Side-chain chemistry of a nanobody against valyl-tRNA synthetase

How does a binder grip a surface where greasy side chains lie among charged and polar ones? That was the problem posed by this largely helical site on valyl-tRNA synthetase. Covering hydrocarbon generally pays, but stripping water from a neighbouring charge is costly unless the binder offers it a partner.

The target sequence was: MIKQMTIALMLIAPGVLASQVDDTNNSIVEYATRTAKDYCHPSNTECVIEFSSKITAAFKDGQNDVEHRRMKEKTLSKRYEQRLNVTECVPSDKKYKEICASMVDRLVDSYNRGLNSK

The starting nanobody was: EVQLVESGGGLVQPGGSLTLSCAASGFPFNTSMMAWYRQAPGKKRELVAGIIWNVLIVYMDSVKGRFTISRDNAKNSVYLQMNSLRAEDTAVYYCATLLVRGYFSRYVWGQGTLVTVSS

Computed backbone of the complex, before any changes:
């Protein structure tokens, strides 16, 4: 079914979701939403909410790792990527490997943003 | 340990309203993704509405403008206000969360609450 998830480039202004600013001051959910809509077809609501949740969690993992681990940032990023591949992509059907790799790349990008956040 | 308990289902006439509630425990609720799914007889379970923190809210197209998802972090609860109910809204409604722990994720489901829309 999902061999051809359409990756739509979202041209929505970053501030649209920011108008709900009584939230926890976490711009990461705005980033996660944009990233998920780029990866998922924008009308695939389940994909968007699911992937947004995973991207948000990856960012927080990066924040936690920079505070609690003394390894180099590049080493942390590679370990995170390897773990994601084992949990998300190894079980998947062979014909979906490229889509799964794209998902992992976006999660690792979010993790790296967490590593570099203050 | 993680538990989701739905309530508020029942029998209602078309055009009526119901509010579903879901009490959550056993996980960090304030930063969680919470969702309502439904499953009608003979159909696959489908997402109705989802909420991440208080920032991202999504709805399936057929319920937009009629249903409202909300959360109360002080009560560890999520709600689904259902207005203008139709026969096709008849289903078992499930509260759900996606638990994400780094590189592992899994859904946790409540037991479900039945909503019947019938004249």
């Amino acid at each position: 079914m999902i061999k051809q998830m359409t990756i739509a480039l979202m041209l929505i202004a970053p501030g649209v979701l920011a108008s709900q600013v009584d939230d926890t001051n976490n711009s990461i959910v705005e980033y996660a939403t944009r990233t998920a809509k780029d990866y998922c077809h924008p009308s695939n609501t389940e994909c968007v909410i699911e992937f947004s949740s995973k991207i948000t969690a990856a960012f927080k993992d990066g924040q936690n790792d920079v505070e609690h681990r003394r390894m180099k940032e590049k080493t942390l990023s590679k370990r995170y990527e390897q773990r994601l591949n084992v949990t998300e992509c190894v079980p998947s059907d062979k014909k979906y490997k490229e889509i799964c790799a794209s998902m992992v790349d976006r999660l690792v990008d979010s993790y790296n943003r967490g590593l570099n956040s203050k | 340990e993680v538990q989701l308990v739905e309530s508020g289902g029942g029998l209602v006439q078309p055009g009526g309203s119901l509010t579903l509630s879901c009490a959550a425990s056993g996980f960090p609720f304030n930063t969680s993704m919470m969702a309502w799914y439904r499953q009608a007889p003979g159909k696959k379970r489908e997402l109705v509405a989802g909420i991440i923190w208080n920032v991202l809210i999504v709805y399936m197209d057929s319920v937009k403008g009629r249903f409202t998802i909300s959360r109360d972090n002080a009560k560890n609860s999520v709600y689904l206000q259902m207005n203008s109910l139709r026969a096709e809204d008849t289903a078992v409604y499930y509260c759900a969360t996606l638990l994400v722990r780094g590189y592992f994720s899994r859904y946790v489901w409540g037991q479900g609450t039945l909503v019947t829309v019938s004249s």

Every structure and every shift in binding described here was computed, and none was checked by experiment. Residues are numbered sequentially along each chain, not by an antibody scheme. Each mutant was made from, and compared with, the best design so far, the incumbent.

1. The first mutation, Tyr59 to Thr in CDR2, made predicted binding stronger, and this mutant became the incumbent. The tyrosine had only grazed target Thr45, and the threonine made no lasting contact. The nanobody shifted, bringing its Ile52, Trp53 and Ile57 against target Thr56, Ile28 and Ile49, respectively, while its Tyr37 left target Glu46. The benefit was therefore probably indirect.

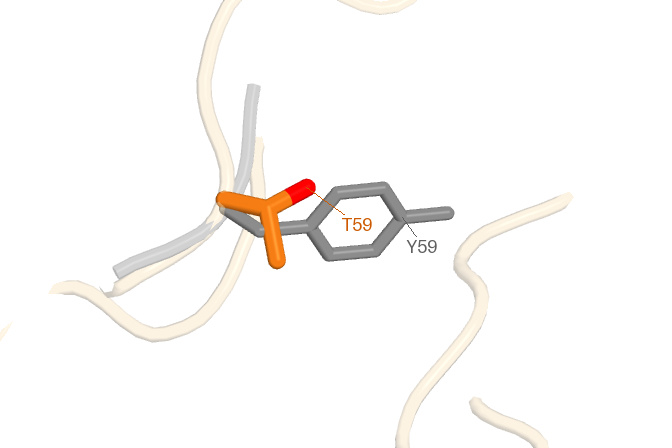
Tyr59 to Thr, with the old binder laid onto the new pose, the old side chain gray and the new one orange; target residues, blue in other close-ups, are too distant to be drawn. Throughout, dashed lines are the polar contacts of just the one model drawn; a bond that most other predictions lack is treated as absent in the text.

2. Val58 to His in CDR2, together with Ser105 to Thr in CDR3, scored below the incumbent. Histidine kept valine's contact with target Thr45, and threonine sat more firmly on target Lys54, but packing on target Ser53 and Thr87 was lost elsewhere. A polar ring may have suited position 58 poorly, though neither mutation was tested alone.

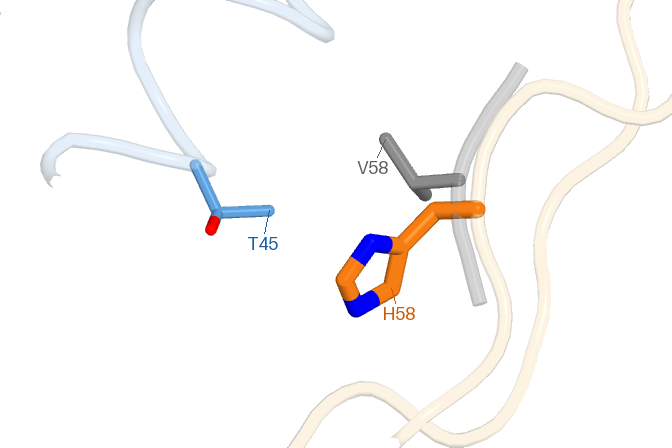
Val58 to His beside target Thr45.

3. Ile52 to Leu in CDR2 left predicted binding about the same, and the incumbent stayed. Leucine held target Ser52 and Ser53 but gave up Val29, Ile49 and Thr56. As the pose moved, binder Tyr37 regained its hydrogen bond to target Glu46, which may have offset the loss.

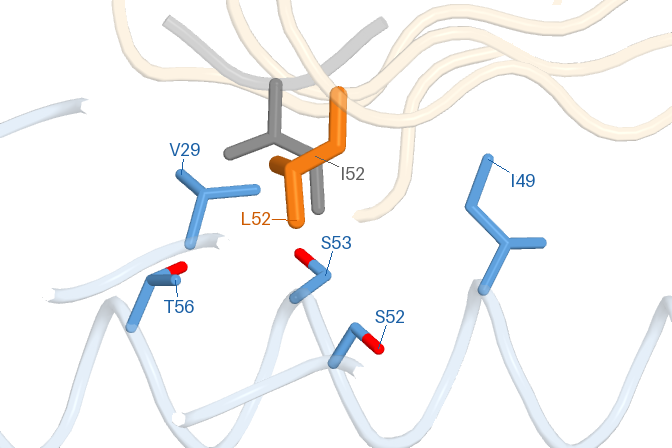
Ile52 to Leu among target Val29, Ile49, Ser52, Ser53 and Thr56.

4. For Val55 to Thr in CDR2, the predicted effect was neutral. Threonine, similar to valine in shape, still rested on target Val29, although no longer on Asn26. Its hydroxyl brought no evident advantage, and valine remained.

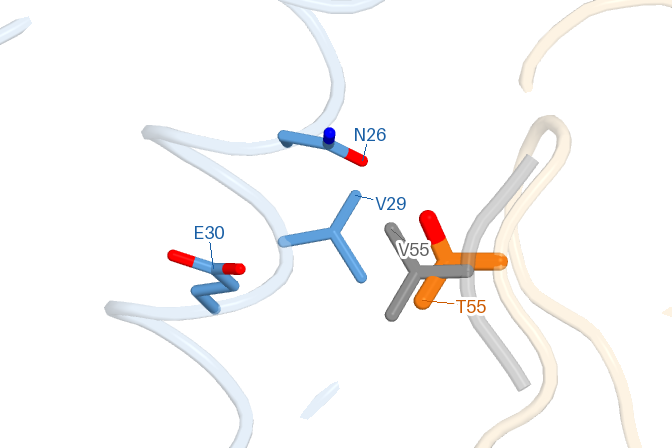
Val55 to Thr near target Asn26, Val29 and Glu30.

5. A CDR3 mutant combining Ser105 to Gly and Tyr107 to Trp scored level with the incumbent and was set aside. Glycine lost a faint touch on target Lys54, and tryptophan merely brushed target Glu50, to which tyrosine had hydrogen-bonded. A bond gained between binder Tyr37 and target Glu46 perhaps compensated.

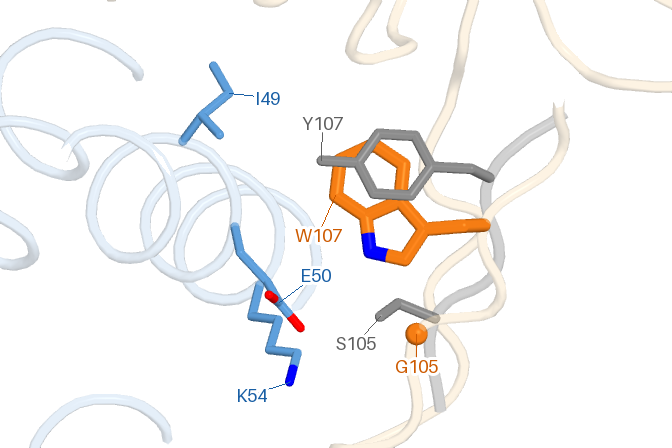
Tyr107 to Trp and Ser105 to Gly, with target Ile49, Glu50 and Lys54.

6. Trp53 to Leu in CDR2 and Leu98 to Val in CDR3 were together expected to reduce affinity, and neither was kept. Position 53 retained target Asn25 and Val29 but lost Ile28, Thr56 and Lys60, while the shorter Val98 no longer reached target Glu50. The pose also shifted, and binder Thr31 lost its hydrogen bond to target Lys60. Either mutation could have been responsible.

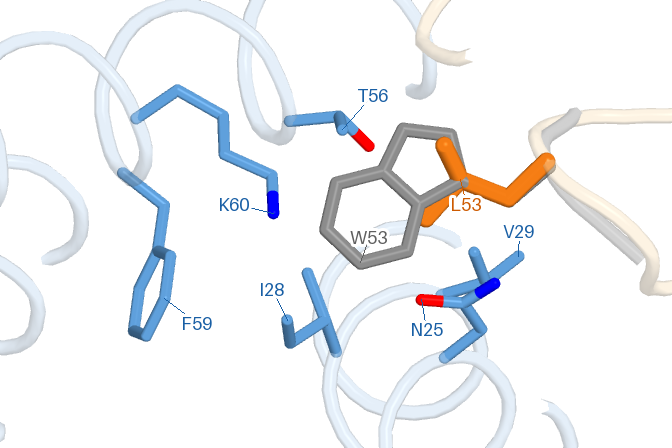
Trp53 to Leu amid target Asn25, Ile28, Val29, Thr56, Phe59 and Lys60.

7. Trp53 to Phe, on its own, made no appreciable difference to the score and was not adopted. Like leucine, phenylalanine packed only against target Asn25 and Val29. This suggested that tryptophan's wider reach brought little net benefit.

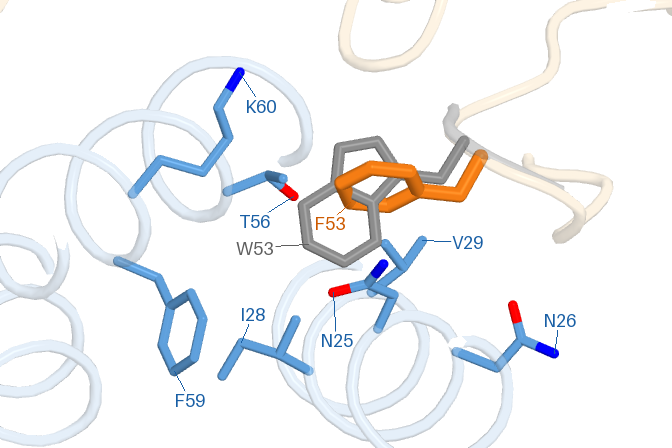
Trp53 to Phe, with target residues including Asn25, Ile28, Val29, Thr56 and Lys60.

8. With Met33 to Leu in CDR1, predicted affinity was essentially unchanged, so methionine stayed. Both side chains lay against target Ile49. Being hydrophobic and similar in volume, they apparently covered it about equally well.

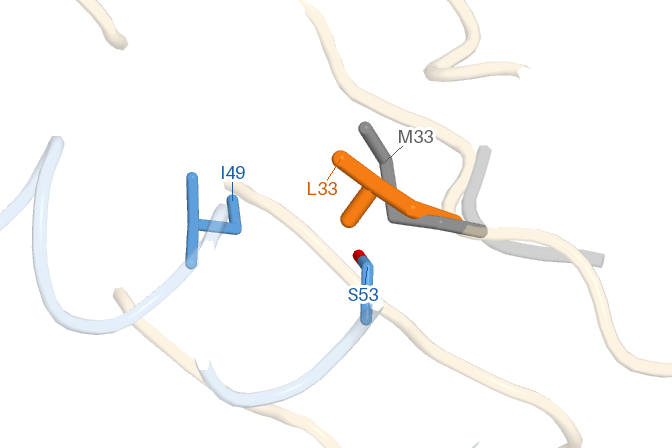
Met33 to Leu next to target Ile49 and Ser53.

9. The Trp53 to Ala mutant was superior by the score and became the incumbent. Tryptophan's broad contact gave way to a light touch on target Asn26 and Val29. The nanobody resettled, with its Thr31 on target Asn25, its Val55 on target Glu30 and its Tyr37 hydrogen-bonded to target Glu46, although Thr31 lost its bond to target Lys60. Removing nearly all the bulk plausibly allowed a fit that phenylalanine had been too large to permit.

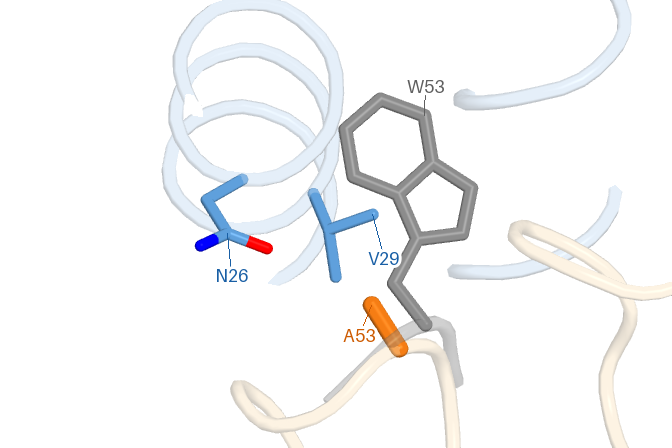
Trp53 to Ala near target Asn26 and Val29, with the old binder laid onto the new pose.

10. Ile52 to Leu, now paired with Phe104 to Ile in CDR3, scored about even with the incumbent, which stood. Leucine kept target Val29 and Ser52 but released Ile49 and Ser53, and Ile104 only skimmed target Thr87, where the ring had rested. Those lost contacts seemed to matter little overall.

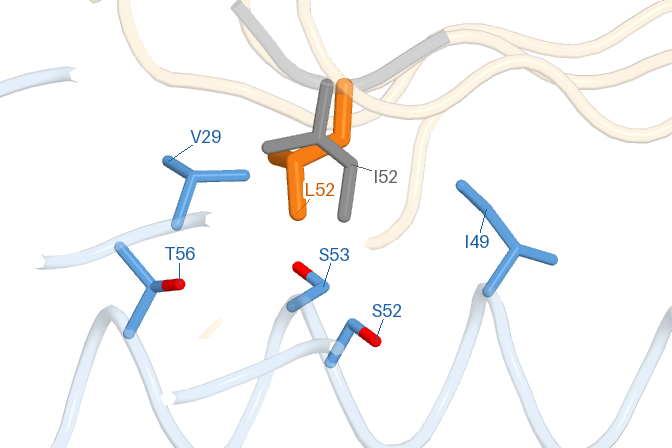
Ile52 to Leu, with target Val29, Ile49, Ser52, Ser53 and Thr56.

11. Ile52 to Asn with Val55 to Met, both in CDR2, made predicted binding far weaker, and the pair was dropped. The old residues had both covered target Val29, with Ile52 also reaching target Ile49. The mutant could not be placed reliably, so its contacts were unknown. Burying a polar amide against hydrocarbon could have been costly, as could crowding by the longer methionine.

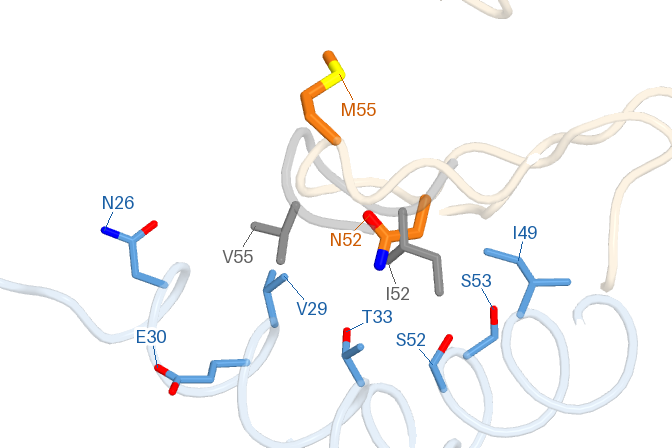
Ile52 to Asn and Val55 to Met, with target Asn26, Val29, Glu30, Thr33, Ile49, Ser52 and Ser53.

12. Met33 to Trp combined with Ile52 to Leu was expected to enhance affinity, and both mutations passed into the new incumbent. Trp33 packed against target Ile49 and Leu52 against target Val29 and Ser52, with neither retaining target Ser53. In the shifted pose, binder Asn54 gained a backbone hydrogen bond with target Asn26 and binder Thr31 reached target Thr56, while bonds to target Glu46 and Arg83 were lost. Since earlier Leu52 mutants had been neutral, the broad ring was the likelier contributor, but this pair did not isolate it.

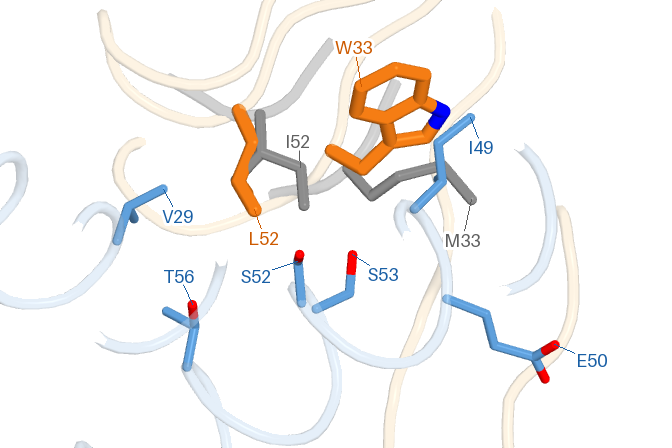
Ile52 to Leu and Met33 to Trp among target Val29, Ile49, Glu50, Ser52, Ser53 and Thr56.

13. Tyr107 to Ile in CDR3 had no clear predicted effect and was not retained. By now the tyrosine only grazed target Ile49, and isoleucine found no steady partner. Binder Arg101 gained a salt bridge to target Glu88 but also approached the like-charged target Arg83, so attraction and repulsion may have cancelled.

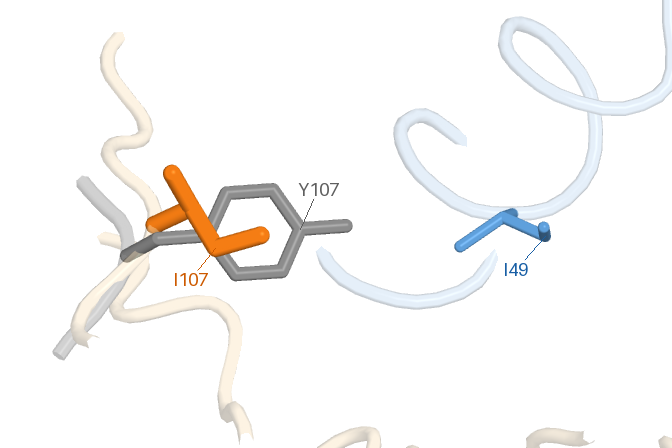
Tyr107 to Ile near target Ile49.

14. Trp33 to Leu was inferior by the score, so tryptophan stayed. Leucine still met target Ile49, but the pose moved, breaking the hydrogen bonds from binder Asn54 and Asn73 to target Asn26 and Asp22. The large ring seemed to support an arrangement that extended beyond its own contact.

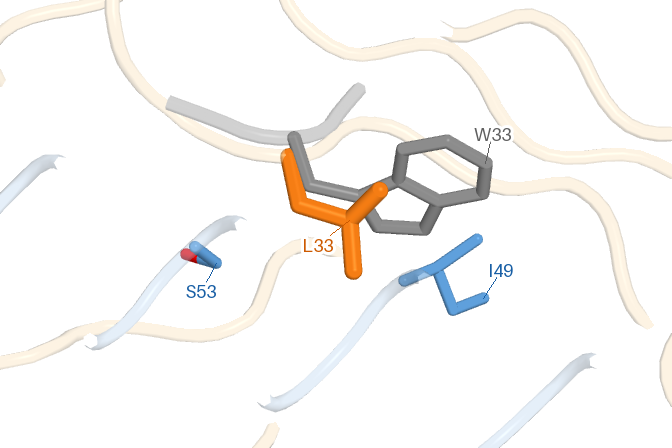
Trp33 to Leu beside target Ile49 and Ser53.

15. After Thr31 to Ser in CDR1, predicted binding was much as before, and the incumbent held. Threonine had touched target Asn25, Thr56 and Lys60, whereas serine kept only Lys60. Binder Ala53 picked up target Asn25, perhaps making up for the missing methyl group.

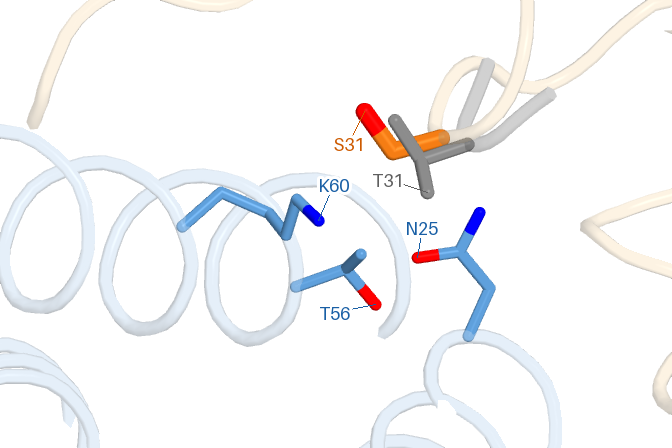
Thr31 to Ser, with target Asn25, Thr56 and Lys60.

16. Phe104 to Tyr in CDR3 scored on a par with the incumbent and was left behind. Phenylalanine had leaned on target Glu88, while tyrosine made only glancing contact there and with target Lys54. The added hydroxyl apparently found no useful partner.

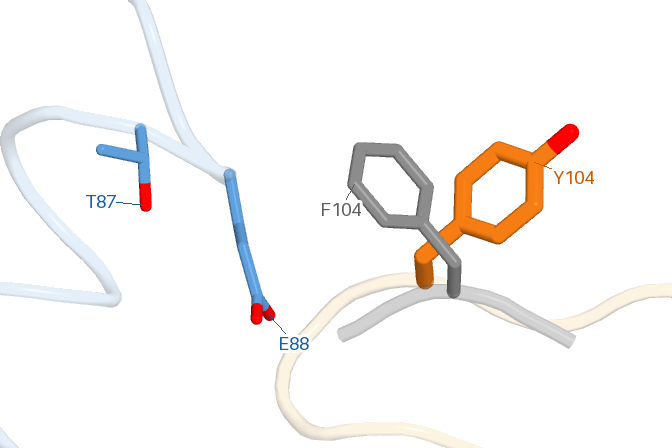
Phe104 to Tyr near target Thr87 and Glu88.

17. For Asn30 to Thr in CDR1 plus Ala53 to Glu in CDR2, the predicted effect was negative, and both were discarded. Position 30 lost a slight contact with target Asn25, while glutamate stayed against target Val29. Binder Thr31 left target Asn25 and Thr56, and binder Asn54 lost its backbone bond with target Asn26. A charge pressed against a hydrophobic residue was a plausible cause, although the mutations were not separated.

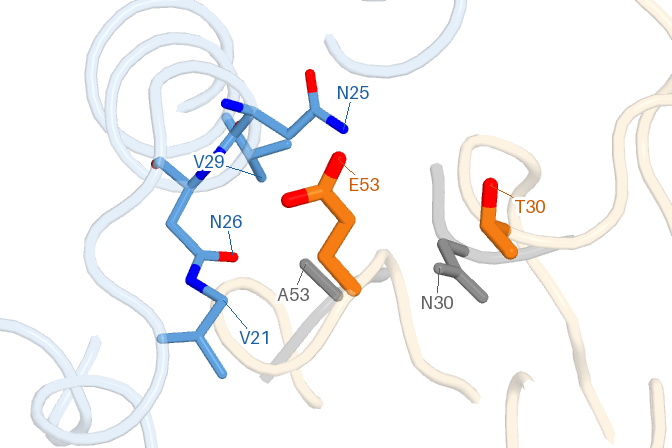
Ala53 to Glu and Asn30 to Thr, with target Val21, Asn25, Asn26 and Val29.

18. Trp33 to Phe left expected affinity about where it was, and tryptophan was kept. Phenylalanine preserved the packing on target Ile49 with no notable change elsewhere. Given that leucine had fallen short in the same background, an aromatic ring appeared to be the useful feature.

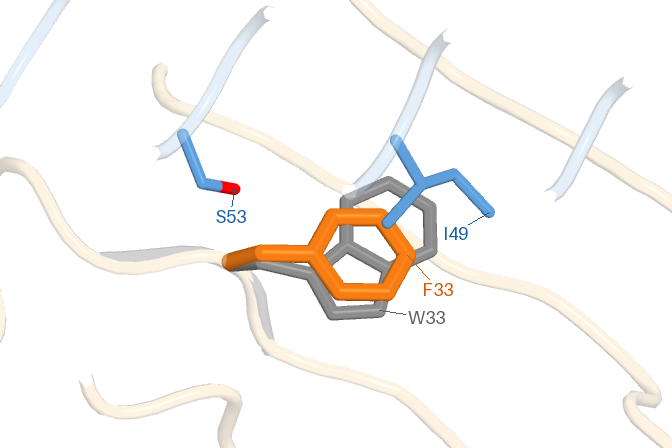
Trp33 to Phe beside target Ile49 and Ser53.

The best design overall was mutant 12, which carried Met33 to Trp, Ile52 to Leu, Trp53 to Ala and Tyr59 to Thr. It scored far above the start, and its interface was modelled with confidence.

Its sequence was: EVQLVESGGGLVQPGGSLTLSCAASGFPFNTSWMAWYRQAPGKKRELVAGILANVLIVTMDSVKGRFTISRDNAKNSVYLQMNSLRAEDTAVYYCATLLVRGYFSRYVWGQGTLVTVSS

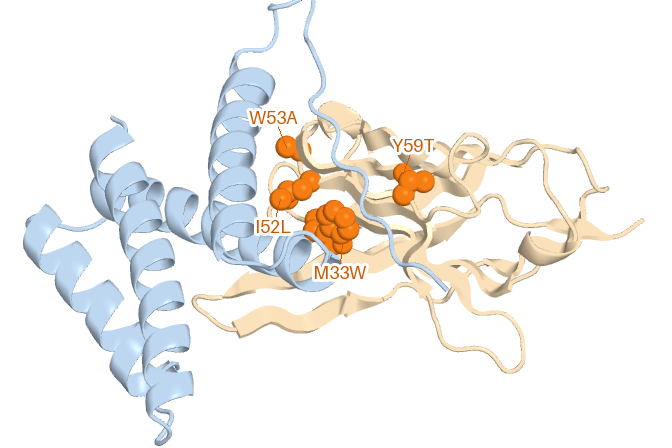
The whole final complex, with the target pale blue, the binder pale orange and side chains that differ from the start as orange spheres.

What, then, did this target want? The predictions favored hydrophobic cover for target Val29 and Ile49. Binder Leu52, Ala53 and Val55 gathered around the former, and binder Trp33 and Val58 covered the latter. The preferred side chains were Trp or Phe at binder position 33, Leu or Ile at 52, a small alanine at 53, and Val or Thr at 55. Threonine was favored over tyrosine at 59, apparently through its effect on the pose.

Around that core, the favored model supplied polar partners. Binder Asn54, Lys64 and Asn73 hydrogen-bonded with target Asn26, Thr6 and Asp22, respectively. In CDR3, Leu98 and Ser105 met target Glu50, and Tyr103 made backbone hydrogen bonds with target Lys54 and Glu88. Binder positions 31, 104 and 107 tolerated the replacements tried.

The predictions argued against bulk at binder position 53 and against trading the ring at 33 for leucine. With less certainty, because the mutations came in pairs, they also disfavored Glu53 with Thr30, Leu53 with Val98, His58 with Thr105 and, above all, Asn52 with Met55 in the binder's hydrophobic contact patch.